Designing a nanobody against mRNA interferase YafQ

The target is mRNA interferase YafQ from Carnobacterium: MLKLRKTSLFKKQYKKMISSGRYKEENFVEILKKLVNQEPLDEKHNDHSLVGQKRPVRELHINPDWLLIYLIDDKQLILTVVQTGTHSDLFGHKQQF

The starting nanobody, numbered sequentially along its chain, is: DVQLVESGGGLVQPGGSLRLSCAASGRTSLIDYLGWFRQAPGKAREFVVAIDLLGRTVDAVSLEGRFTISRDNAKNTVYLQINSLRPEDTAVYYCASFDDFYYGSGVRESDADYWGQGTLVTVSS

The two are predicted to dock like this:
Amino acid sequence: MLKLRKTSLFKKQYKKMISSGRYKEENFVEILKKLVNQEPLDEKHNDHSLVGQKRPVRELHINPDWLLIYLIDDKQLILTVVQTGTHSDLFGHKQQF
Amino acid sequence: DVQLVESGGGLVQPGGSLRLSCAASGRTSLIDYLGWFRQAPGKAREFVVAIDLLGRTVDAVSLEGRFTISRDNAKNTVYLQINSLRPEDTAVYYCASFDDFYYGSGVRESDADYWGQGTLVTVSS
Repeated sequence: MLKLRKTSLFKKQYKKMISSGRYKEENFVEILKKLVNQEPLDEKHNDHSLVGQKRPVRELHINPDWLLIYLIDDKQLILTVVQTGTHSDLFGHKQQF
Repeated sequence: DVQLVESGGGLVQPGGSLRLSCAASGRTSLIDYLGWFRQAPGKAREFVVAIDLLGRTVDAVSLEGRFTISRDNAKNTVYLQINSLRPEDTAVYYCASFDDFYYGSGVRESDADYWGQGTLVTVSS
């Protein structure tokens, strides 16, 4: 079971997403449980590595337009949730995570 | 802003049990910690226990398993089960909400962003 770390930026972005009323926290919690237990995710979440990044970050879809950027350190057994938002929020101006 | 409302305090005999509740409302989020502090007469407010969105707990070392926290995410409510009550557990118990805390120094009163009004637990001699 991985230790969970949340970045300051993730916390700000997450609270913004939830405040819109369009996204359910339960959907994030379900994904997070699977990630910390290193369980396979359903294919609909489209979990994959992002290329061209300085860190081995991964992206998945919590819901169709709710993305999670995360990182697993297998040596320290730490799951870091790095950023979250819509596709436009995360990829409109930002190239590195 | 966040409102925290405690309930369940009262008078109990030594060796008894109590279950405290804290309902959170307002601009709450599951990613915040919810937890409990207590303040005995004439003493500083001290950390008891906290819980995260996954149900993982951070306990004060001195309380060694007599205090159990649980969280109902759907109701945005935490519960504190206090077993084997002792006279030294007499205190006002405060619910608190905090964004994060520094692991190396433990959870401190200054880490809390929001507080409830407290609920009194009295363990009779």

Every structure and effect described here comes from computational prediction, and none is measured.

Variant 1. Problem: Is the nanobody with S29->Y + D99->E predicted to bind better or worse than its parent sequence, the starting design? Solution: Worse, so the parent sequence stays. In the parent, binder S29 in CDR1 rests against target K15 and hydrogen-bonds to target E25, while binder D99 in CDR3 forms salt bridges with target K11 and K15. Both replacements are larger, but the variant has no reliable placement on the target, and neither mutation can be blamed alone.

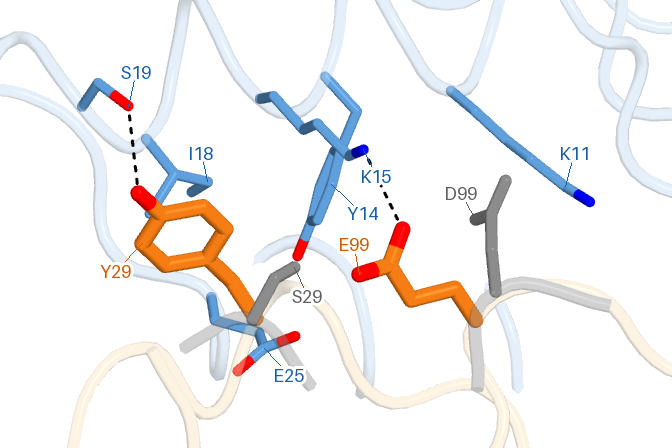
S29->Y + D99->E near target K11, Y14, K15, I18, S19 and E25, with old side chains gray, new ones orange and target residues blue. Throughout, dashed lines are the polar contacts of just the one model drawn; only those that persist from model to model count as bonds in the text.

Variant 2. Problem: What does L30->H + I31->V do to the modelled interaction? Solution: It loosens the interaction, and both mutations are dropped. In the parent's CDR1, L30 lies against target E25, and I31 nestles among target K11, Y14 and F28. Histidine is more polar than leucine and valine is shorter than isoleucine, so poorer hydrophobic packing is plausible, although the new complex is too uncertain to show it.

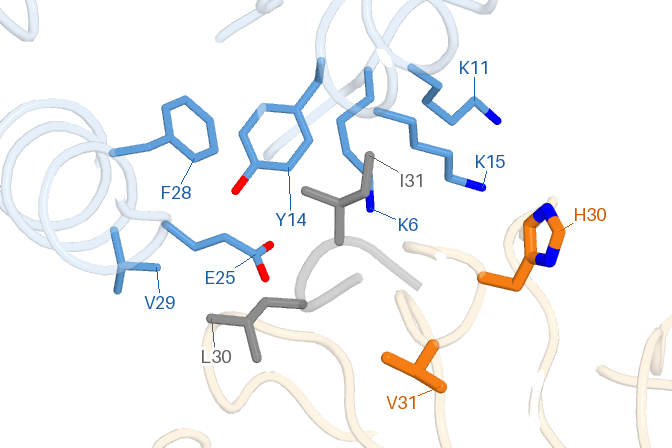
L30->H + I31->V laid onto the parent's pose, near target K11, Y14, E25 and F28.

Variant 3. Problem: What does L30->H + I31->R do to predicted affinity? Solution: It lowers it, so the parent sequence stands. Arginine brings a positive charge to the spot where binder I31 meets two aromatic rings, target Y14 and F28, with target lysines nearby. That looks like a chemical mismatch, but no dependable binding geometry emerges, and the histidine may share responsibility.

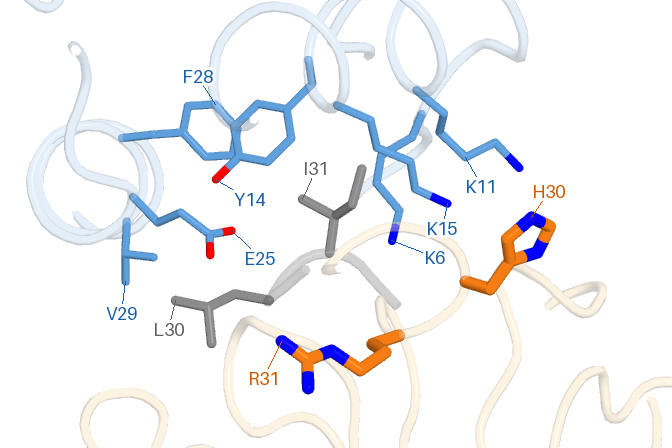
L30->H + I31->R laid onto the parent's pose, near target K6, K11, Y14, E25 and F28.

Variant 4. Problem: What is the call on D32->V + R56->H + D100->G: keep, cut or indifferent? Solution: Cut; predicted binding worsens. Binder D32 and D100 form salt bridges with target K15 and K11, respectively, and neither valine nor glycine can do that. Binder R56 in CDR2 lies against target M1 and hydrogen-bonds to the backbone of target L2. Removing two acids opposite lysines may be costly, but the variant's position is unresolved and the three effects cannot be separated.

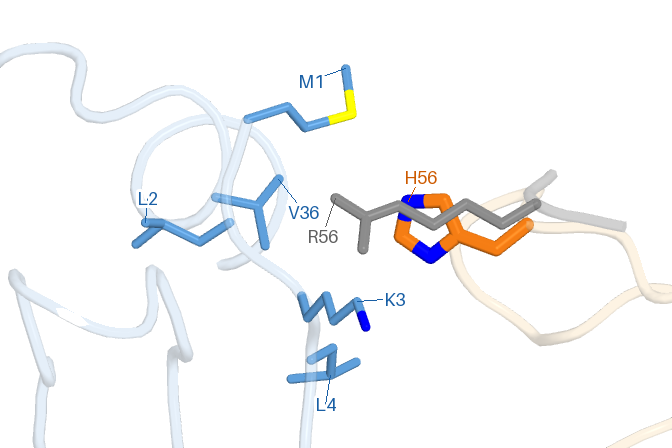
R56->H laid onto the parent's pose, near target M1, L2, K3, L4 and V36.

Variant 5. Problem: Is L30->H + I31->Q + L54->W expected to keep, gain or lose binding? Solution: It is likely to lose binding, and is set aside. Binder L54 in CDR2 fits against L32, K33 and V36 on a target helix. Tryptophan may be too bulky there, while histidine and glutamine make two hydrophobic CDR1 positions more polar. Both explanations are inferences, since the new contacts cannot be trusted.

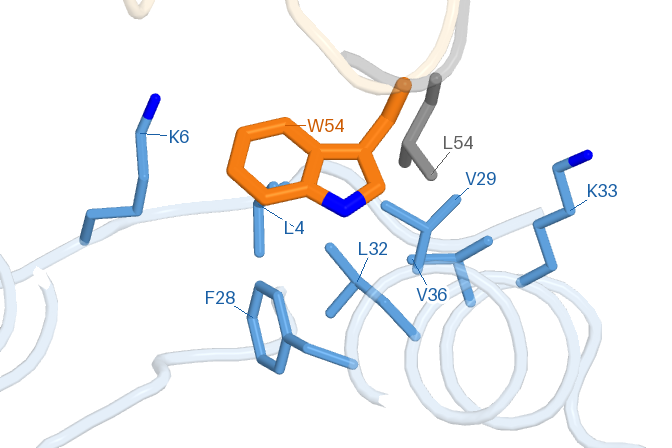
L54->W laid onto the parent's pose, near target L4, L32, K33 and V36.

Variant 6. Problem: How does I31->L + L53->V compare with the parent sequence in predicted affinity? Solution: It outperforms the parent and takes its place. Binder L31 retains the backbone hydrogen bond to target K6 and the packing with target Y14 and F28, while trading target K11 for F10. In CDR2, the smaller V53 meets target V29, where leucine met F28 and L32. The gain comes even though binder D99 loses its salt bridge to target K15. Leucine may fit the three aromatic rings better, though either mutation could supply the benefit.

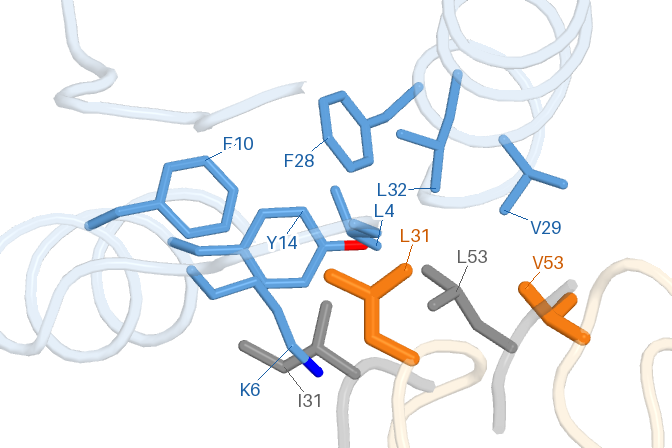
I31->L + L53->V with target K6, F10, Y14, F28, V29 and L32.

Variant 7. Problem: Is L54->R + D99->E + Y103->R predicted to bind better or worse than the new parent sequence? Solution: Far worse, and it is discarded. In the parent, L54 covers target L32, K33 and V36, D99 makes a backbone hydrogen bond to target K6, and Y103 in CDR3 grazes target L4. An arginine on a largely hydrophobic patch beside a lysine is a reasonable suspect, but there is no credible model of the complex to check this against.

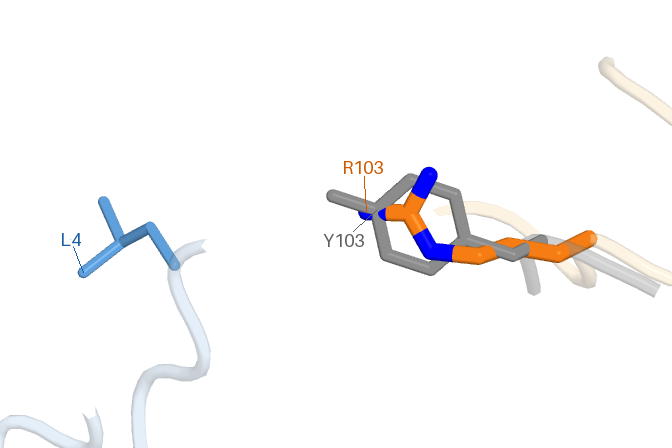
Y103->R laid onto the parent's pose, beside target L4.

Variant 8. Problem: What does R56->Q + D99->E do to the modelled interaction? Solution: It tightens the interaction, and both mutations join the parent sequence. Binder Q56 preserves arginine's contacts with target M1 and the L2 backbone, without the positive charge. Binder E99 keeps the backbone hydrogen bond to target K6, and adds packing with target K11 and a salt bridge to target K15. Glutamate's extra carbon plausibly provides the reach, though its effect is not isolated. The same mutation appears in variants 1 and 7, so a losing combination need not condemn each member.

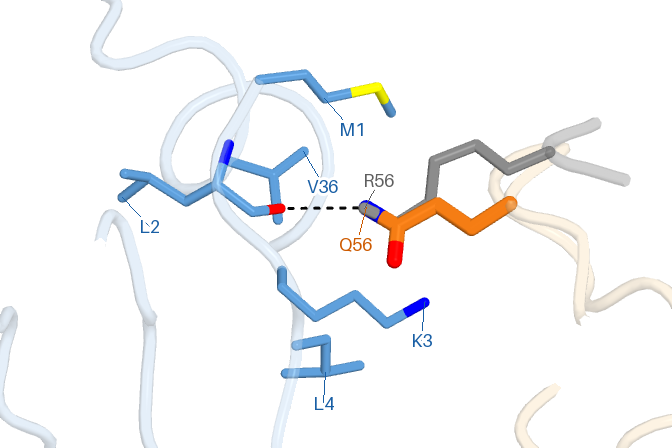
R56->Q with target M1, L2, K3, L4 and V36.

Variant 9. Problem: What does Q56->Y + D111->E do to predicted affinity? Solution: It lowers it, and the parent sequence stays. Binder Y56 still lies against target M1 and hydrogen-bonds to the backbone of target L2, adding a bond to that of M1. Binder position 111 in CDR3 has no lasting contact with the target as either acid. Elsewhere, binder Y103 loses its packing with target R5, but these mixed changes do not clearly explain the decline.

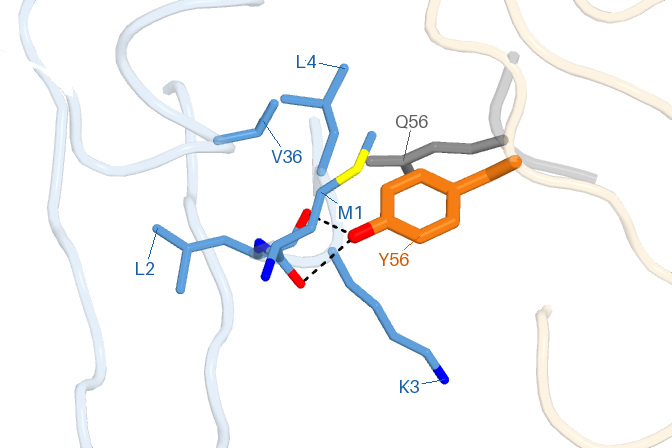
Q56->Y with target M1, L2, K3, L4 and V36.

Variant 10. Problem: What is the call on Q56->Y + E109->P: keep, cut or indifferent? Solution: Cut; computed binding worsens. Here binder Y56 only brushes target K3, giving up glutamine's hold on target M1 and L2, and binder Y103 again leaves target R5. Binder position 109 stays off the interface before and after. Proline restricts the backbone and might reshape CDR3, which would be an indirect effect.

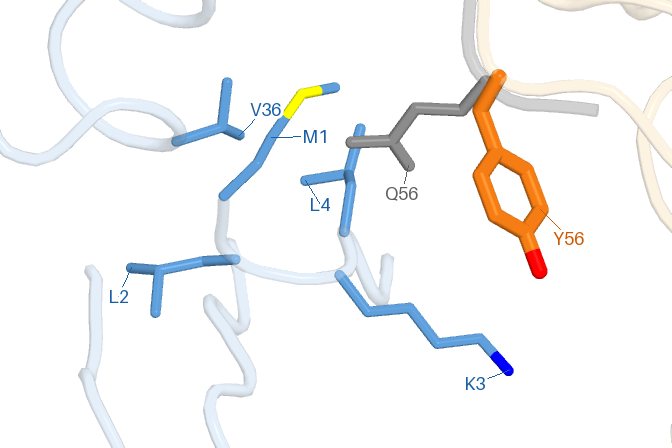
Q56->Y with target M1, L2, K3, L4 and V36.

Variant 11. Problem: Is T28->I + Q56->Y + F98->G expected to keep, gain or lose binding? Solution: It is likely to gain binding, and becomes the parent sequence. Binder Y56 rests on target M1 and bonds to the backbones of M1 and L2, while binder Y103 loses target R5, just as in variant 9. Those contacts therefore cannot explain the opposite outcome. In CDR1, I28 gives up threonine's faint touch on target E25, and position 98 in CDR3 has no persistent contact either way. These two mutations may change how the loops settle, but neither is tested alone.

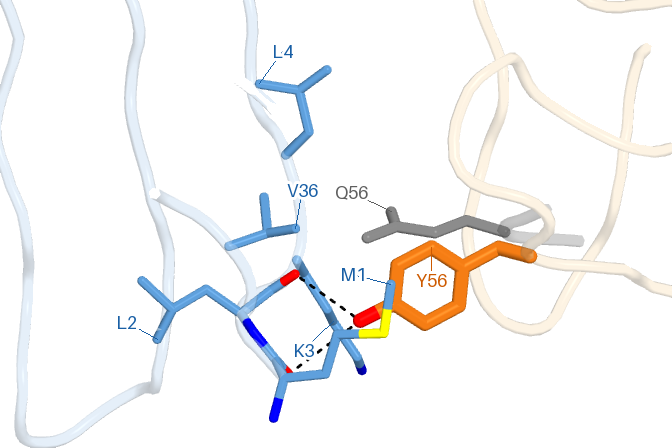
Q56->Y with target M1, L2, K3, L4 and V36.

Variant 12. Problem: How does L30->N + Y103->Q compare with the parent sequence in predicted affinity? Solution: It falls far short and is dropped. In the parent, L30 now spans target E25, E26 and V29, while Y103 leans on target K3 and hydrogen-bonds to the backbone of target L4. The two amide side chains offer less nonpolar surface, which may weaken both patches at once. The variant cannot be placed with confidence.

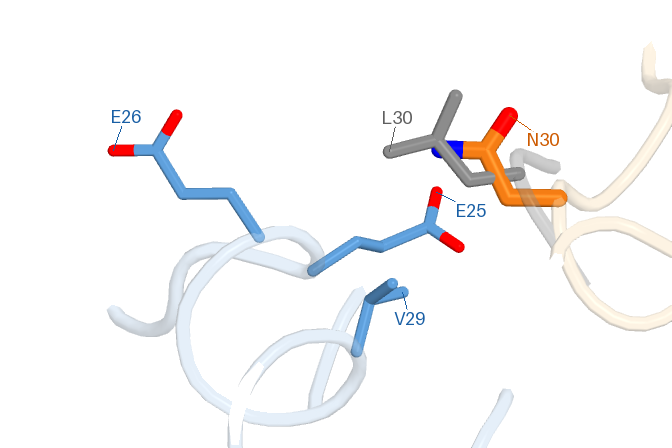
L30->N with target E25, E26 and V29.

Variant 13. Problem: Is L30->M + Y56->D + D100->N predicted to bind better or worse than the parent sequence? Solution: Far worse, so none is carried forward. Binder M30 reproduces leucine's contacts. Binder D56 abandons target M1 and L2 for packing and a salt bridge with target K3, and binder N100 reduces the salt bridge with target K11 to a hydrogen bond. Binder Y103 also loses its bond to the backbone of target L4. The new charge pair apparently fails to repay these losses.

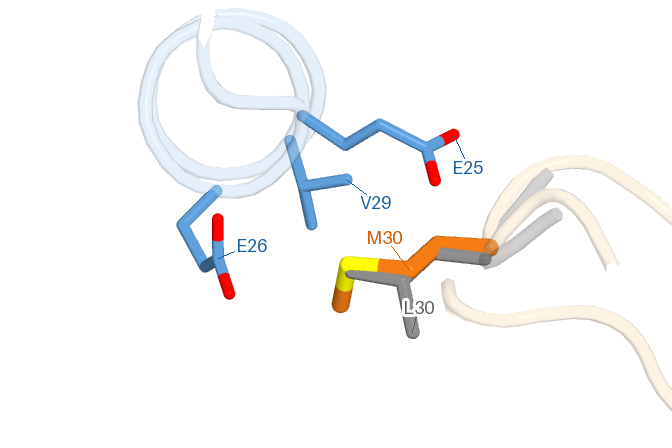
L30->M with target E25, E26 and V29.

Variant 14. Problem: What does S29->K + Y56->F do to the modelled interaction? Solution: It loosens it greatly, and the parent sequence remains. Binder K29 loses serine's hydrogen bond to target E25 and finds no stable partner, despite its complementary charge. Binder F56, lacking tyrosine's hydroxyl, leaves target M1 and L2 for target V29. The whole nanobody shifts, parting its L31, V53 and L54 from target F10, V29 and L4, respectively. The lost hydrogen bonds may help to align the hydrophobic contacts.

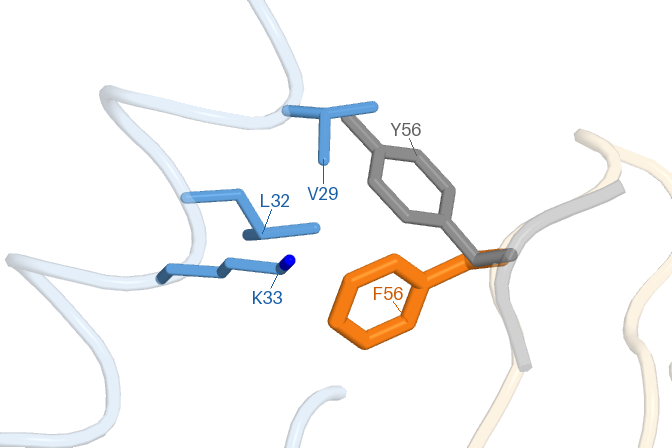
Y56->F with the parent laid onto the new pose, near target V29, L32 and K33.

Variant 15. Problem: What does Y56->R + Y103->D do to predicted affinity? Solution: It leaves it about unchanged, so the parent sequence is retained. Binder R56 stays against target M1 without tyrosine's hydrogen bonds, and binder D103 only skims target K3, losing the bond to target L4. Meanwhile, binder D100 gains a salt bridge with target K6, which may offset the losses.

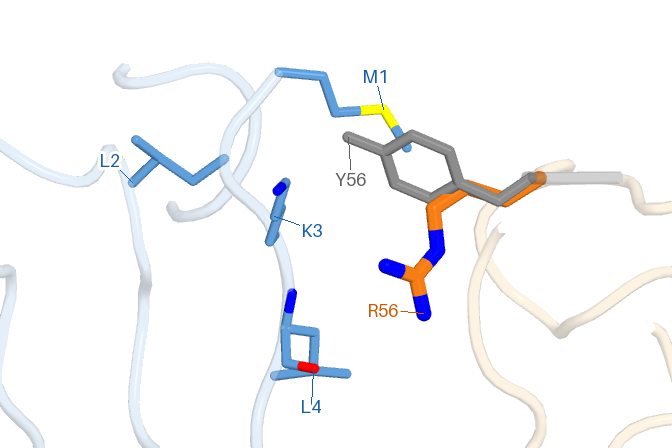
Y56->R with target M1, L2, K3 and L4.

Variant 16. Problem: What is the call on Y56->N + G106->P: keep, cut or indifferent? Solution: Indifferent; predicted binding is about flat, and the parent sequence stays. The shorter binder N56 hardly reaches target M1, and position 106 in CDR3 has no regular contact before or after. Binder Y103 loses its bond to target L4, but binder D100 again picks up target K6, suggesting a similar compensation.

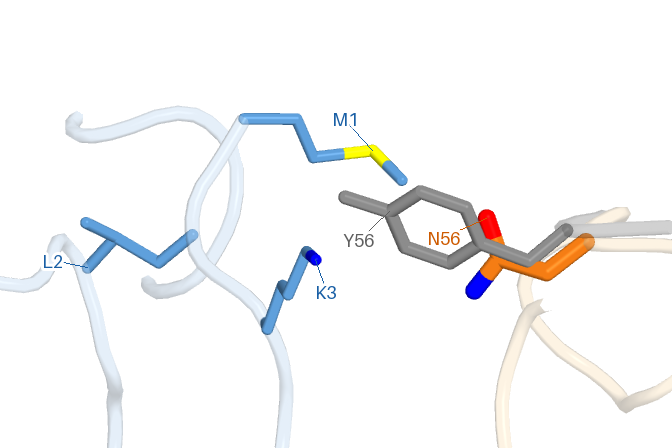
Y56->N with target M1, L2 and K3.

Variant 17. Problem: Is L31->R + L54->A expected to keep, gain or lose binding? Solution: It is likely to lose a great deal, and is rejected. Binder L31 sits among target F10, Y14 and F28, while binder L54 covers target L4, L32, K33 and V36. Arginine would bury a charge in the first patch, and alanine would leave much of the second uncovered. This reasoning rests on the parent, as the variant finds no convincing arrangement.

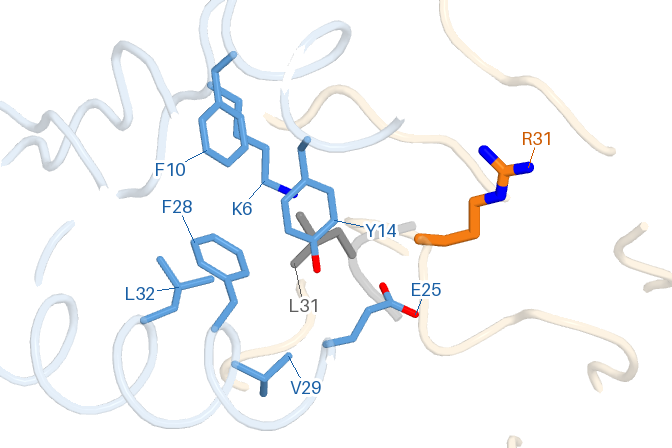
L31->R with target K6, F10, Y14 and F28.

Variant 18. Problem: How does L30->D + L54->V + E99->L compare with the parent sequence in predicted affinity? Solution: It falls well short, a large loss that leaves the parent in place. Binder D30 would put an acid beside target E25 and E26, binder V54 has less reach than leucine toward target L32 and V36, and binder L99 cannot form the salt bridge to target K15. Any of these could hurt, and the complex is too poorly defined to say which does.

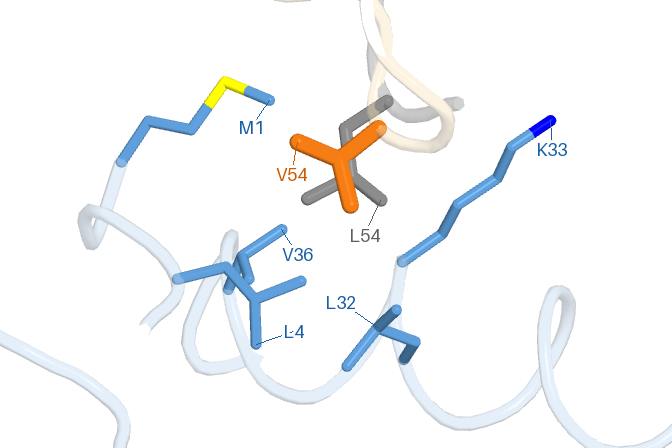
L54->V laid onto the parent's pose, near target M1, L4, L32, K33 and V36.

Variant 19. Problem: Is Y56->R + Y103->V predicted to bind better or worse than the parent sequence? Solution: Worse, and it is not adopted. Binder R56 makes only glancing contact with target M1 through L4, and binder V103 loses tyrosine's hold on target K3 and L4. Variant 15 differs only in having aspartate at 103, so aspartate is favored over valine in this background, perhaps because it suits the target's nearby lysines.

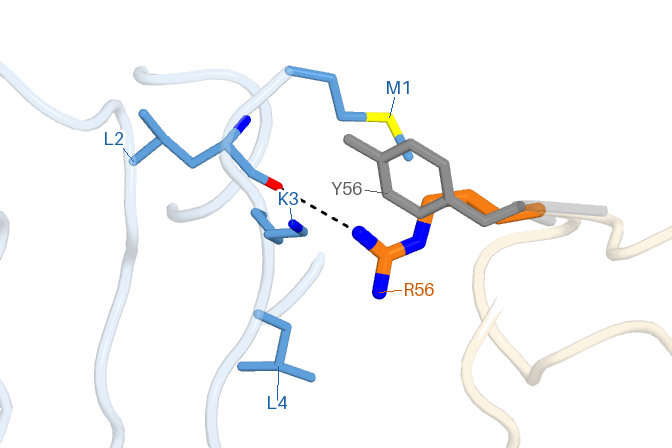
Y56->R with target M1, L2, K3 and L4.

The best design is variant 11, which carries T28->I + I31->L + L53->V + R56->Y + F98->G + D99->E relative to the start. It is predicted to bind far better than the starting nanobody, with moderate confidence in the modelled interface.

Its sequence is: DVQLVESGGGLVQPGGSLRLSCAASGRISLLDYLGWFRQAPGKAREFVVAIDVLGYTVDAVSLEGRFTISRDNAKNTVYLQINSLRPEDTAVYYCASGEDFYYGSGVRESDADYWGQGTLVTVSS

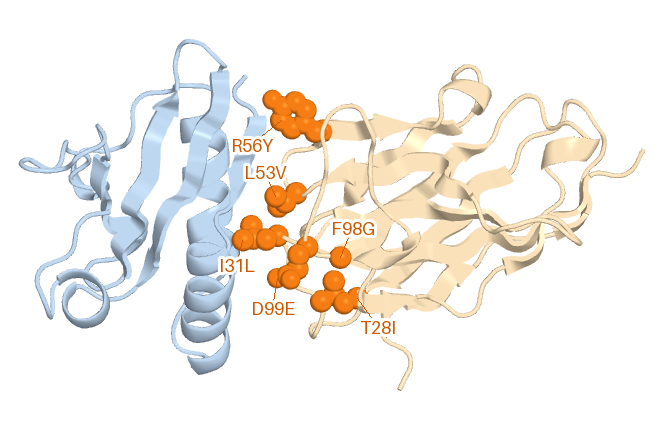
The whole final complex, with the target pale blue, the binder pale orange and side chains that differ from the start as orange spheres.

The predictions favor a binder that lays medium-sized hydrophobic side chains on the target's helices. Binder L31 meets target F10, Y14 and F28, binder L30 and V53 meet target V29, and binder L54 covers the patch around target L32 and V36. They also favor acids facing the target's lysines, with binder E99 reaching K15 and binder D100 pairing with K11.

Hydrogen bonds complete the preferred interface: binder S29 to target E25, and binder Y56 and Y103 to the backbone near the target's N terminus. The tyrosines appear more replaceable than the leucines, since two variants without their hydrogen bonds hold level while gaining a salt bridge to target K6.

The predictions argue against polar or charged residues at binder positions 30 and 31, changes of size or charge at 54, large side chains at 29, and removal of the acids at 99 and 100. Every variant changes several residues, so these preferences are inferred from combinations and may shift with the surrounding sequence.